The starting design is a 65-residue minibinder that lays its first and third helices against a bacteriophage protein from Enterobacteriaceae. All complexes described here are computer models, and the binding outcomes are predictions drawn from them, not measurements.

Target sequence: MYGGSPADIAAAIWRKAPPGIDMNGDTTFTVADKEYDPPYPEYVITWQTLKPVSLHVSVTLKKSDYLPSDITQQVQQSVLSAFNGTDGGLRARVASVVSAGRYYAGVYKTDPENIDILGLTVSRDGSSWTTAVTFGIDEIPVLDVSNIGVKLQEA

Starting binder sequence: SNRKERPIDFLAAALPGGTPELEEEMRELAEQIDDMDDLLELAAEVDEFPDMAAFIADLRRKLAQ

Computed backbone of the complex, before any changes:
Amino acid sequence: MYGGSPADIAAAIWRKAPPGIDMNGDTTFTVADKEYDPPYPEYVITWQTLKPVSLHVSVTLKKSDYLPSDITQQVQQSVLSAFNGTDGGLRARVASVVSAGRYYAGVYKTDPENIDILGLTVSRDGSSWTTAVTFGIDEIPVLDVSNIGVKLQEA
Amino acid sequence: SNRKERPIDFLAAALPGGTPELEEEMRELAEQIDDMDDLLELAAEVDEFPDMAAFIADLRRKLAQ
Repeated sequence: MYGGSPADIAAAIWRKAPPGIDMNGDTTFTVADKEYDPPYPEYVITWQTLKPVSLHVSVTLKKSDYLPSDITQQVQQSVLSAFNGTDGGLRARVASVVSAGRYYAGVYKTDPENIDILGLTVSRDGSSWTTAVTFGIDEIPVLDVSNIGVKLQEA
Repeated sequence: SNRKERPIDFLAAALPGGTPELEEEMRELAEQIDDMDDLLELAAEVDEFPDMAAFIADLRRKLAQ
């Protein structure tokens, strides 16, 4: 949850929380119930602030003279479109698994006649590459174009 | 060249529990998918399957239709 004062956030949560719900998180605020006489009953409201965690995407293509001269930019934009859900599919979300497979169709479709995708992997740290990465309950994936690497590999 | 080879390679790498026998079966079944868009959709959904055996079961069901 981004933005807003802690008091406003806590008040909104308090009004909507079901009775008996467990409250977890790293941010707390105490709300006083002033419908009673002082000293007021108090409730501790907690919630989790979201931590932005970078996603990295690596695309390896077979080098080809038939590919557009701007293929790198086209691939980067296709990955961003899928990440943001502007291609019509689901965007990357808080507490989700982000699969490299989500980006495969978009990359293929940048030049379906000529593109040859040798590899497509994802990472949370730019060092450990795999086919899927998991974001925790308090984590929101963020993707900057500079973290979308496109490599053209000789045969 | 075989245009299905690359997305099938991706599926093999992404699915856990792939013995050589299961991988051979998966590749044979996936090669039977005629529509590239169907194969690309499977790649996009690959993490919904717990392992290669579950993926193979789904392929068999789809191909039997």

From the binder's first helix, R6 lies along target D116, I117 and L118, forming a salt bridge with D116. Binder P7 meets target Y104, F10 rests on target A100, G101, Y104 and T131, and A14 touches target T131. From the third helix, M36 contacts target Y108, L40 covers target Y104, A105 and Y108, D37 pairs with target K109, and D47 sits against target V97 and S99. Binder R3, in the N-terminal loop, hydrogen bonds to target Y108 and the backbone of P112.

## Mutant 1: positions 13 and 48

Replacing A with G at position 13 and E with D at position 48 sharply reduces predicted binding. Binder A13 only grazes target T131 and E48 has no stable contact, yet the mutant cannot be placed reliably. Contacts do not explain this, although both new residues favor helices less than the old ones.

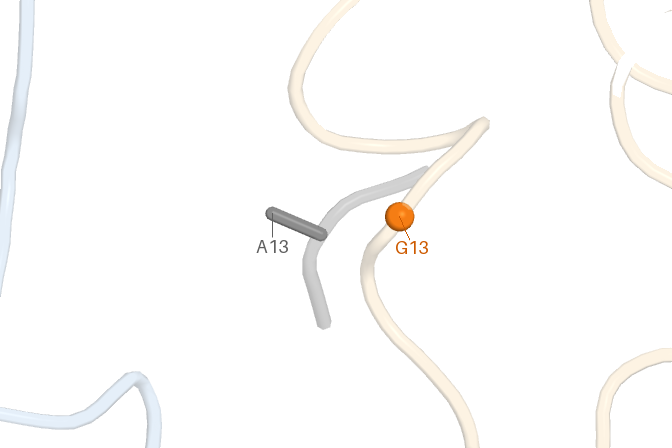
A to G at position 13 on the incumbent's pose, with no target residue near enough to draw; close-ups show old side chains in gray, new ones in orange and target residues in blue. Throughout, dashed lines are the polar contacts of just the one model drawn; the discussion ignores those that don't recur across predictions.

## Mutant 2: position 14

With A to L at position 14, computed binding goes down steeply. The alanine fits against target T131, whereas the leucine mutant has no dependable pose, suggesting little room for a larger side chain.

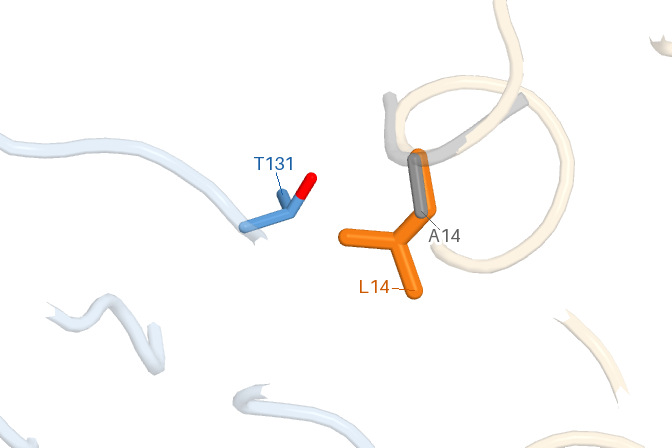
A to L at position 14 on the incumbent's pose, beside target T131.

## Mutant 3: positions 6 and 46

R to M at position 6, with V to N at position 46, is computed to be highly unfavorable. No convincing complex forms. Methionine cannot reproduce the salt bridge to target D116, and asparagine is a weak helix former replacing a valine that brushes target S99. Either could be responsible.

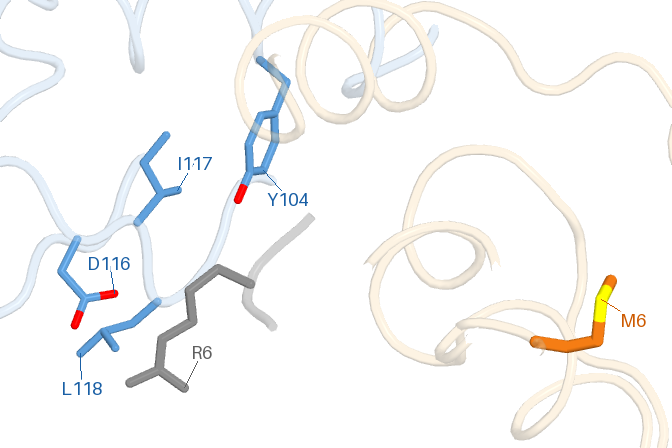
R to M at position 6 on the incumbent's pose, with target Y104 and D116 to L118.

## Mutant 4: position 44

Predicted affinity decreases greatly with A to P at position 44. The alanine lightly touches target G101 and R102 from within the third helix. Proline lacks the amide hydrogen that a helix needs, so distortion probably explains the loss of a defined pose.

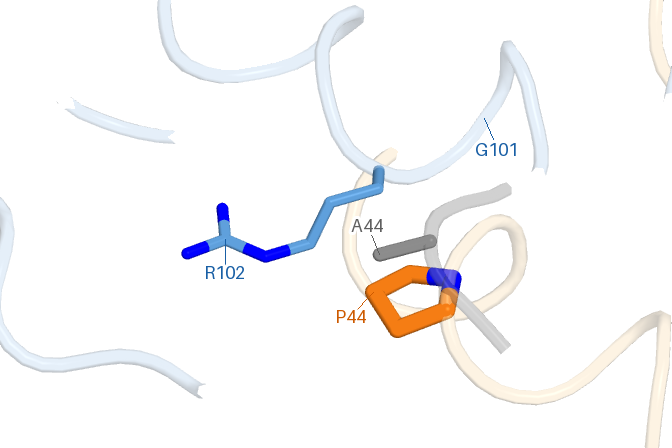
A to P at position 44 on the incumbent's pose, near target G101 and R102.

## Mutant 5: positions 6 and 10

Combining R to K at position 6 with F to H at position 10 gives a poorer predicted binder. Lysine retains target L118 but loses D116 and I117. Histidine keeps the phenylalanine's neighbors and adds hydrogen bonds to target S99 and the G101 backbone. Binder S1 and R3 also gain hydrogen bonds, while A14 leaves target T131 and D37 loses its salt bridge. The new polar contacts appear not to repay the lost ones, or the cost of a more polar ring.

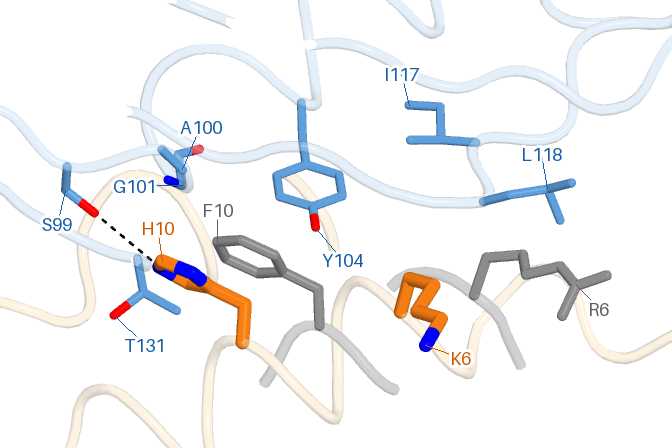
F to H at position 10 and R to K at position 6, with target residues including S99, G101, Y104 and L118.

## Mutant 6: positions 6 and 44

R to N at position 6 and A to V at position 44 together reduce predicted binding severely, leaving the pose uncertain. Asparagine is probably too short to span target D116 to L118, and valine may crowd target G101 and R102.

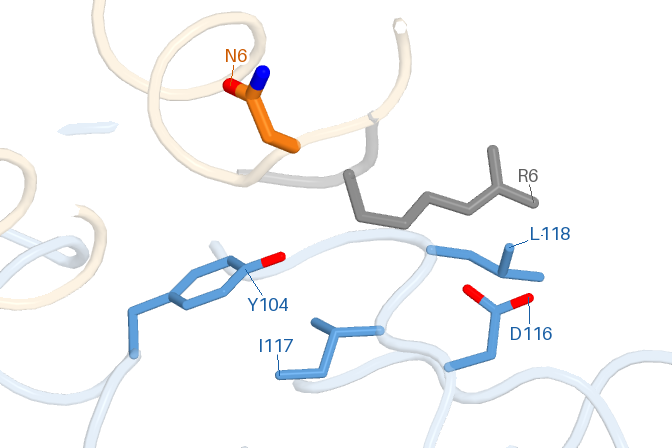
R to N at position 6 on the incumbent's pose, facing target Y104 and D116 to L118.

## Mutant 7: position 14

A to I at position 14 yields a much poorer predicted binder. As with leucine, no reliable complex emerges, strengthening the inference that bulk fits badly beside target T131.

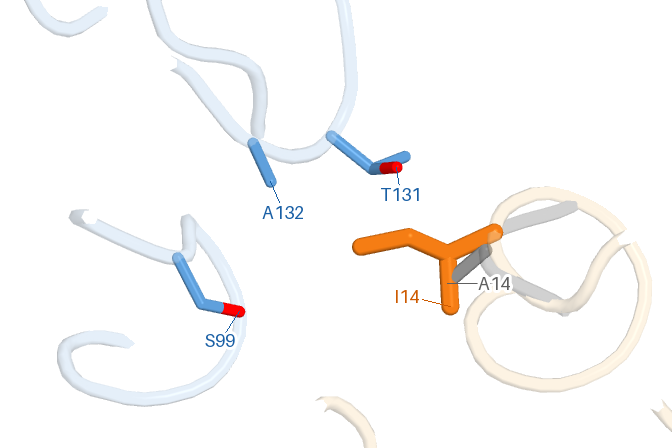
A to I at position 14 on the incumbent's pose, with target S99, T131 and A132.

## Mutant 8: positions 13 and 47

Predicted affinity increases with A to E at position 13 and D to Y at position 47, and this mutant becomes the incumbent. Tyrosine keeps the aspartate's contacts with target V97 and S99 and extends to A132, while the glutamate makes no lasting contact. An aromatic ring plausibly suits this uncharged patch better than a carboxylate, though neither replacement is tested alone.

Elsewhere, binder R3 gains target D116 and a hydrogen bond to the I115 backbone, and R6 reaches target G119. Binder A14 loses target T131, and both starting salt bridges disappear, so neither seems essential.

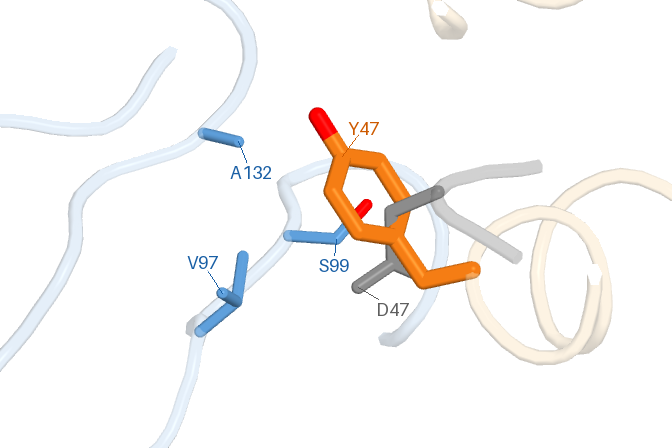
D to Y at position 47, with target V97, S99 and A132.

## Mutant 9: positions 6 and 46

Computed binding falls far below the new incumbent's with R to Y at position 6 and V to F at position 46. The binder adopts a different pose. Its Y6 abandons the arginine's site at target Y104 and I117 to G119, instead meeting target G4, S5, P6, V31 and the K34 backbone. Binder F46 moves from near target S99 to target I13 and W47. The original site may not accommodate one or both rings.

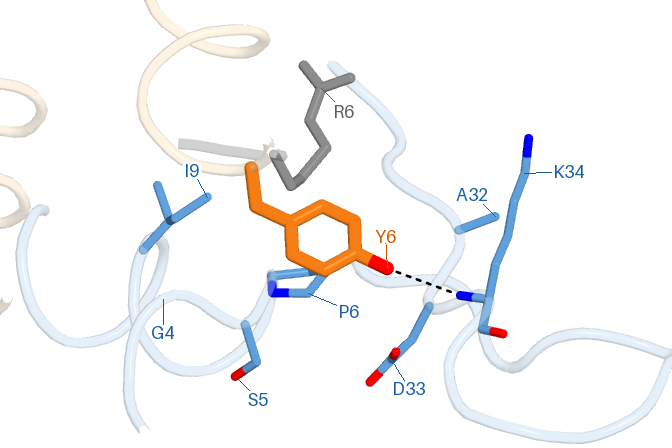
R to Y at position 6, with the incumbent laid onto the mutant's pose, near target G4 to P6 and A32 to K34.

## Mutant 10: positions 3 and 6

R to Q at position 3, paired with R to Y at position 6, is computed to be strongly unfavorable, and no trustworthy pose results. In the incumbent, binder R3 hydrogen bonds to the backbone of target P112 and I115, and R6 continues along I117 to G119. Removing both long, charged side chains probably releases this stretch of the target.

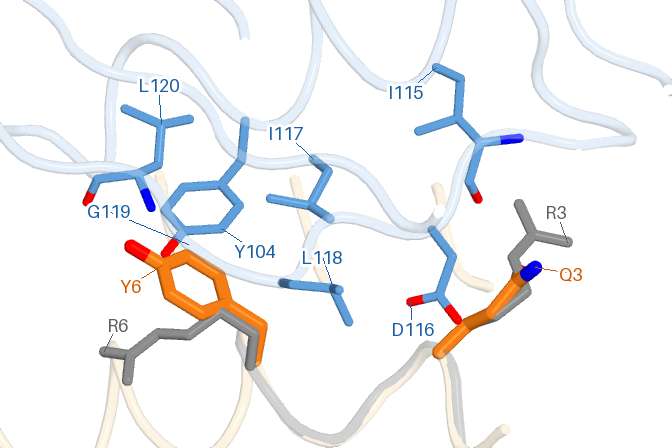
R to Y at position 6 and R to Q at position 3 on the incumbent's pose, with target Y104 and I115 to L120.

## Mutant 11: positions 13 and 40

Predicted binding is greatly reduced by E to H at position 13 with L to Y at position 40. The complex becomes poorly defined. Binder E13 has no regular partner, but L40 nestles among target Y104, A105 and Y108, where tyrosine may be too large.

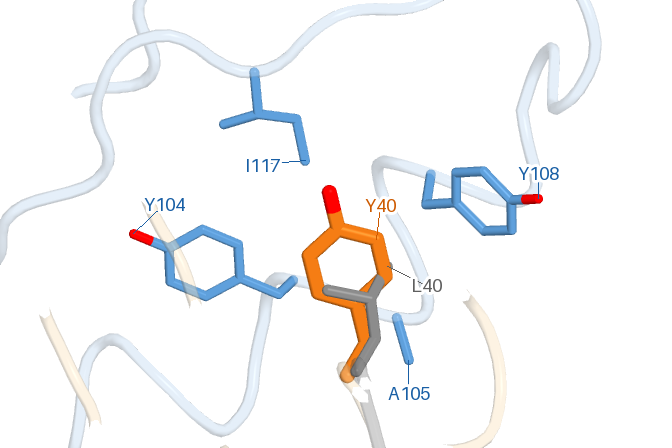
L to Y at position 40, with target Y104, A105, Y108 and I117.

## Mutant 12: positions 6 and 47

The mutant carrying R to I at position 6 and Y to K at position 47 is a far poorer predicted binder, with no settled pose. Isoleucine lacks arginine's reach along target I117 to G119, and lysine brings charge to target V97, S99 and A132. Their effects cannot be separated.

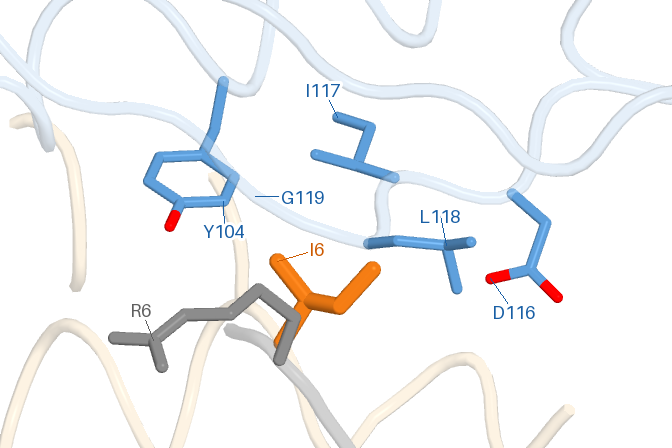
R to I at position 6 on the incumbent's pose, with target Y104 and D116 to G119.

## Mutant 13: position 40

L to S at position 40 makes predicted affinity decrease drastically. This replacement alone abolishes a reliable pose, presumably because small, polar serine cannot cover the hydrophobic surface of target Y104, A105 and Y108.

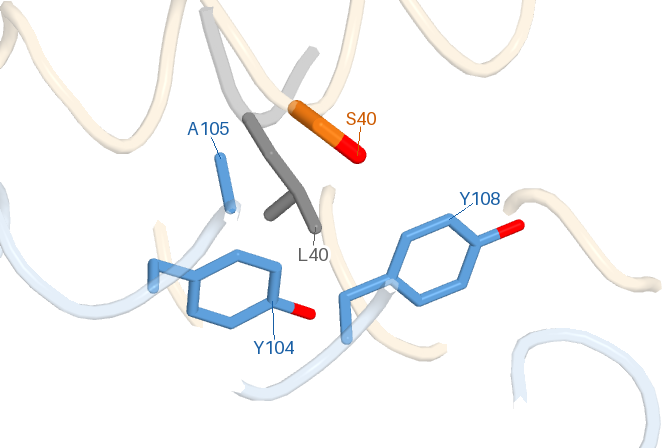
L to S at position 40, with target Y104, A105 and Y108.

## Mutant 14: positions 1 and 40

S to Y at position 1 and L to Y at position 40 send computed binding sharply down. The first removes a serine that hydrogen bonds to target D116, and the second again enlarges the side chain facing target Y104 and Y108. Both Y40 mutants lack a credible pose, which casts suspicion on that replacement without isolating it.

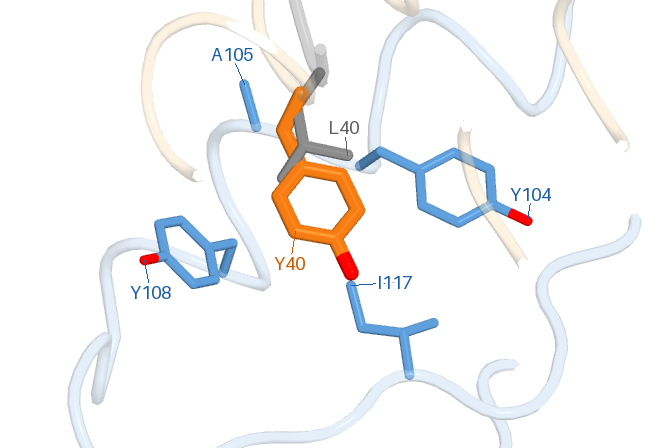
L to Y at position 40, among target Y104, A105, Y108 and I117.

## Mutant 15: position 28

Predicted binding is improved by E to R at position 28, making this the incumbent. Neither side chain, on the binder's second helix, holds a contact with the target. Binder E13 now touches target T131, and Y47 loses target V97. These shifts do not readily explain the gain, which might reflect altered charge on an acidic binder.

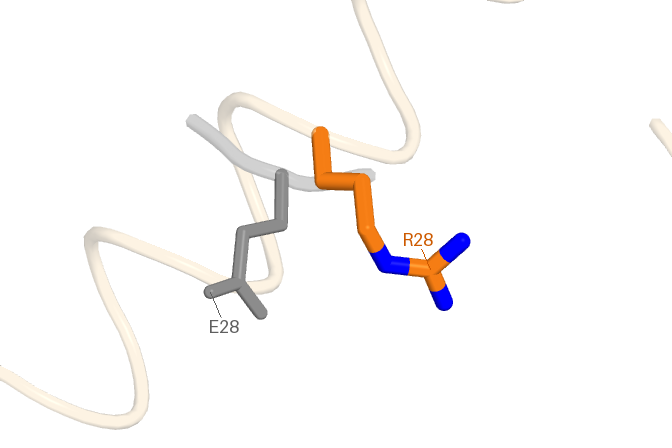
E to R at position 28, with no target residue close enough to draw.

## Mutant 16: positions 37 and 40

D to E at position 37 with L to V at position 40 is computed to be very unfavorable. Glutamate rests against target K109, which aspartate only skims, but valine keeps just target Y104 and A105, losing Y108. Binder R6 also loses target Y104 and G119. New contacts from binder A14, A43 and Y47, to target T131, Y104 and V97 respectively, do not compensate. Valine's shorter reach is a likely cause, though not an isolated one.

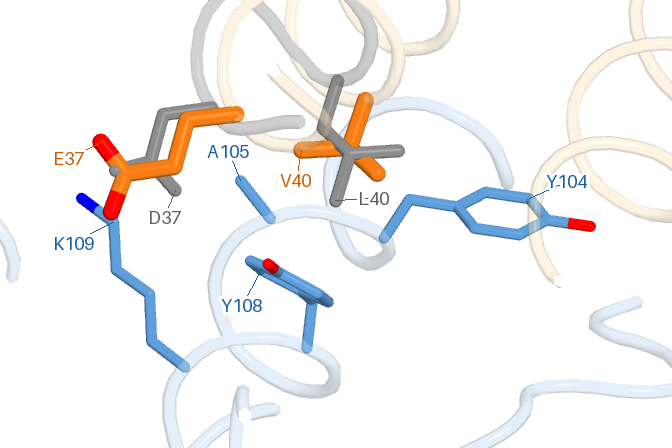
L to V at position 40 and D to E at position 37, with target Y104, A105, Y108 and K109.

## What the predictions favor

The best design is mutant 15, which carries A to E at position 13, E to R at position 28 and D to Y at position 47. It is a far better predicted binder than the starting design, and its interface is modeled with confidence.

Final binder sequence: SNRKERPIDFLAEALPGGTPELEEEMRRLAEQIDDMDDLLELAAEVYEFPDMAAFIADLRRKLAQ

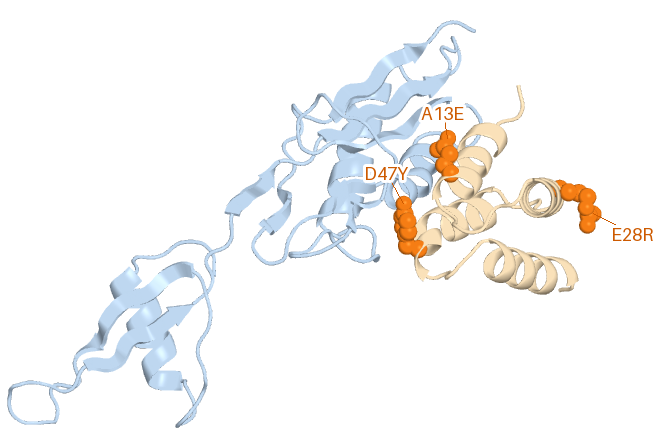
The final complex, with the target in pale blue, the binder in pale orange and side chains that differ from the start as orange spheres.

The predictions favor hydrophobic cover of the target helix bearing Y104 and Y108, supplied by binder P7, F10, M36 and L40. Position 40 does best with leucine, as every mutant with a smaller or larger residue there fares much worse. Binder R3 and R6 follow the target from P112 to G119 through backbone hydrogen bonds and side-chain packing, and are best retained, although neither is replaced alone.

Alanine is favored at binder position 14 and at position 44, whose backbone hydrogen bonds to target G101 in the final model. The best combination also places tyrosine at 47 against target S99 and A132, glutamate at 13 beside target T131, and arginine at 28 away from the interface. The clearest things to avoid are bulky aliphatic residues at 14, proline at 44 and a small polar residue at 40.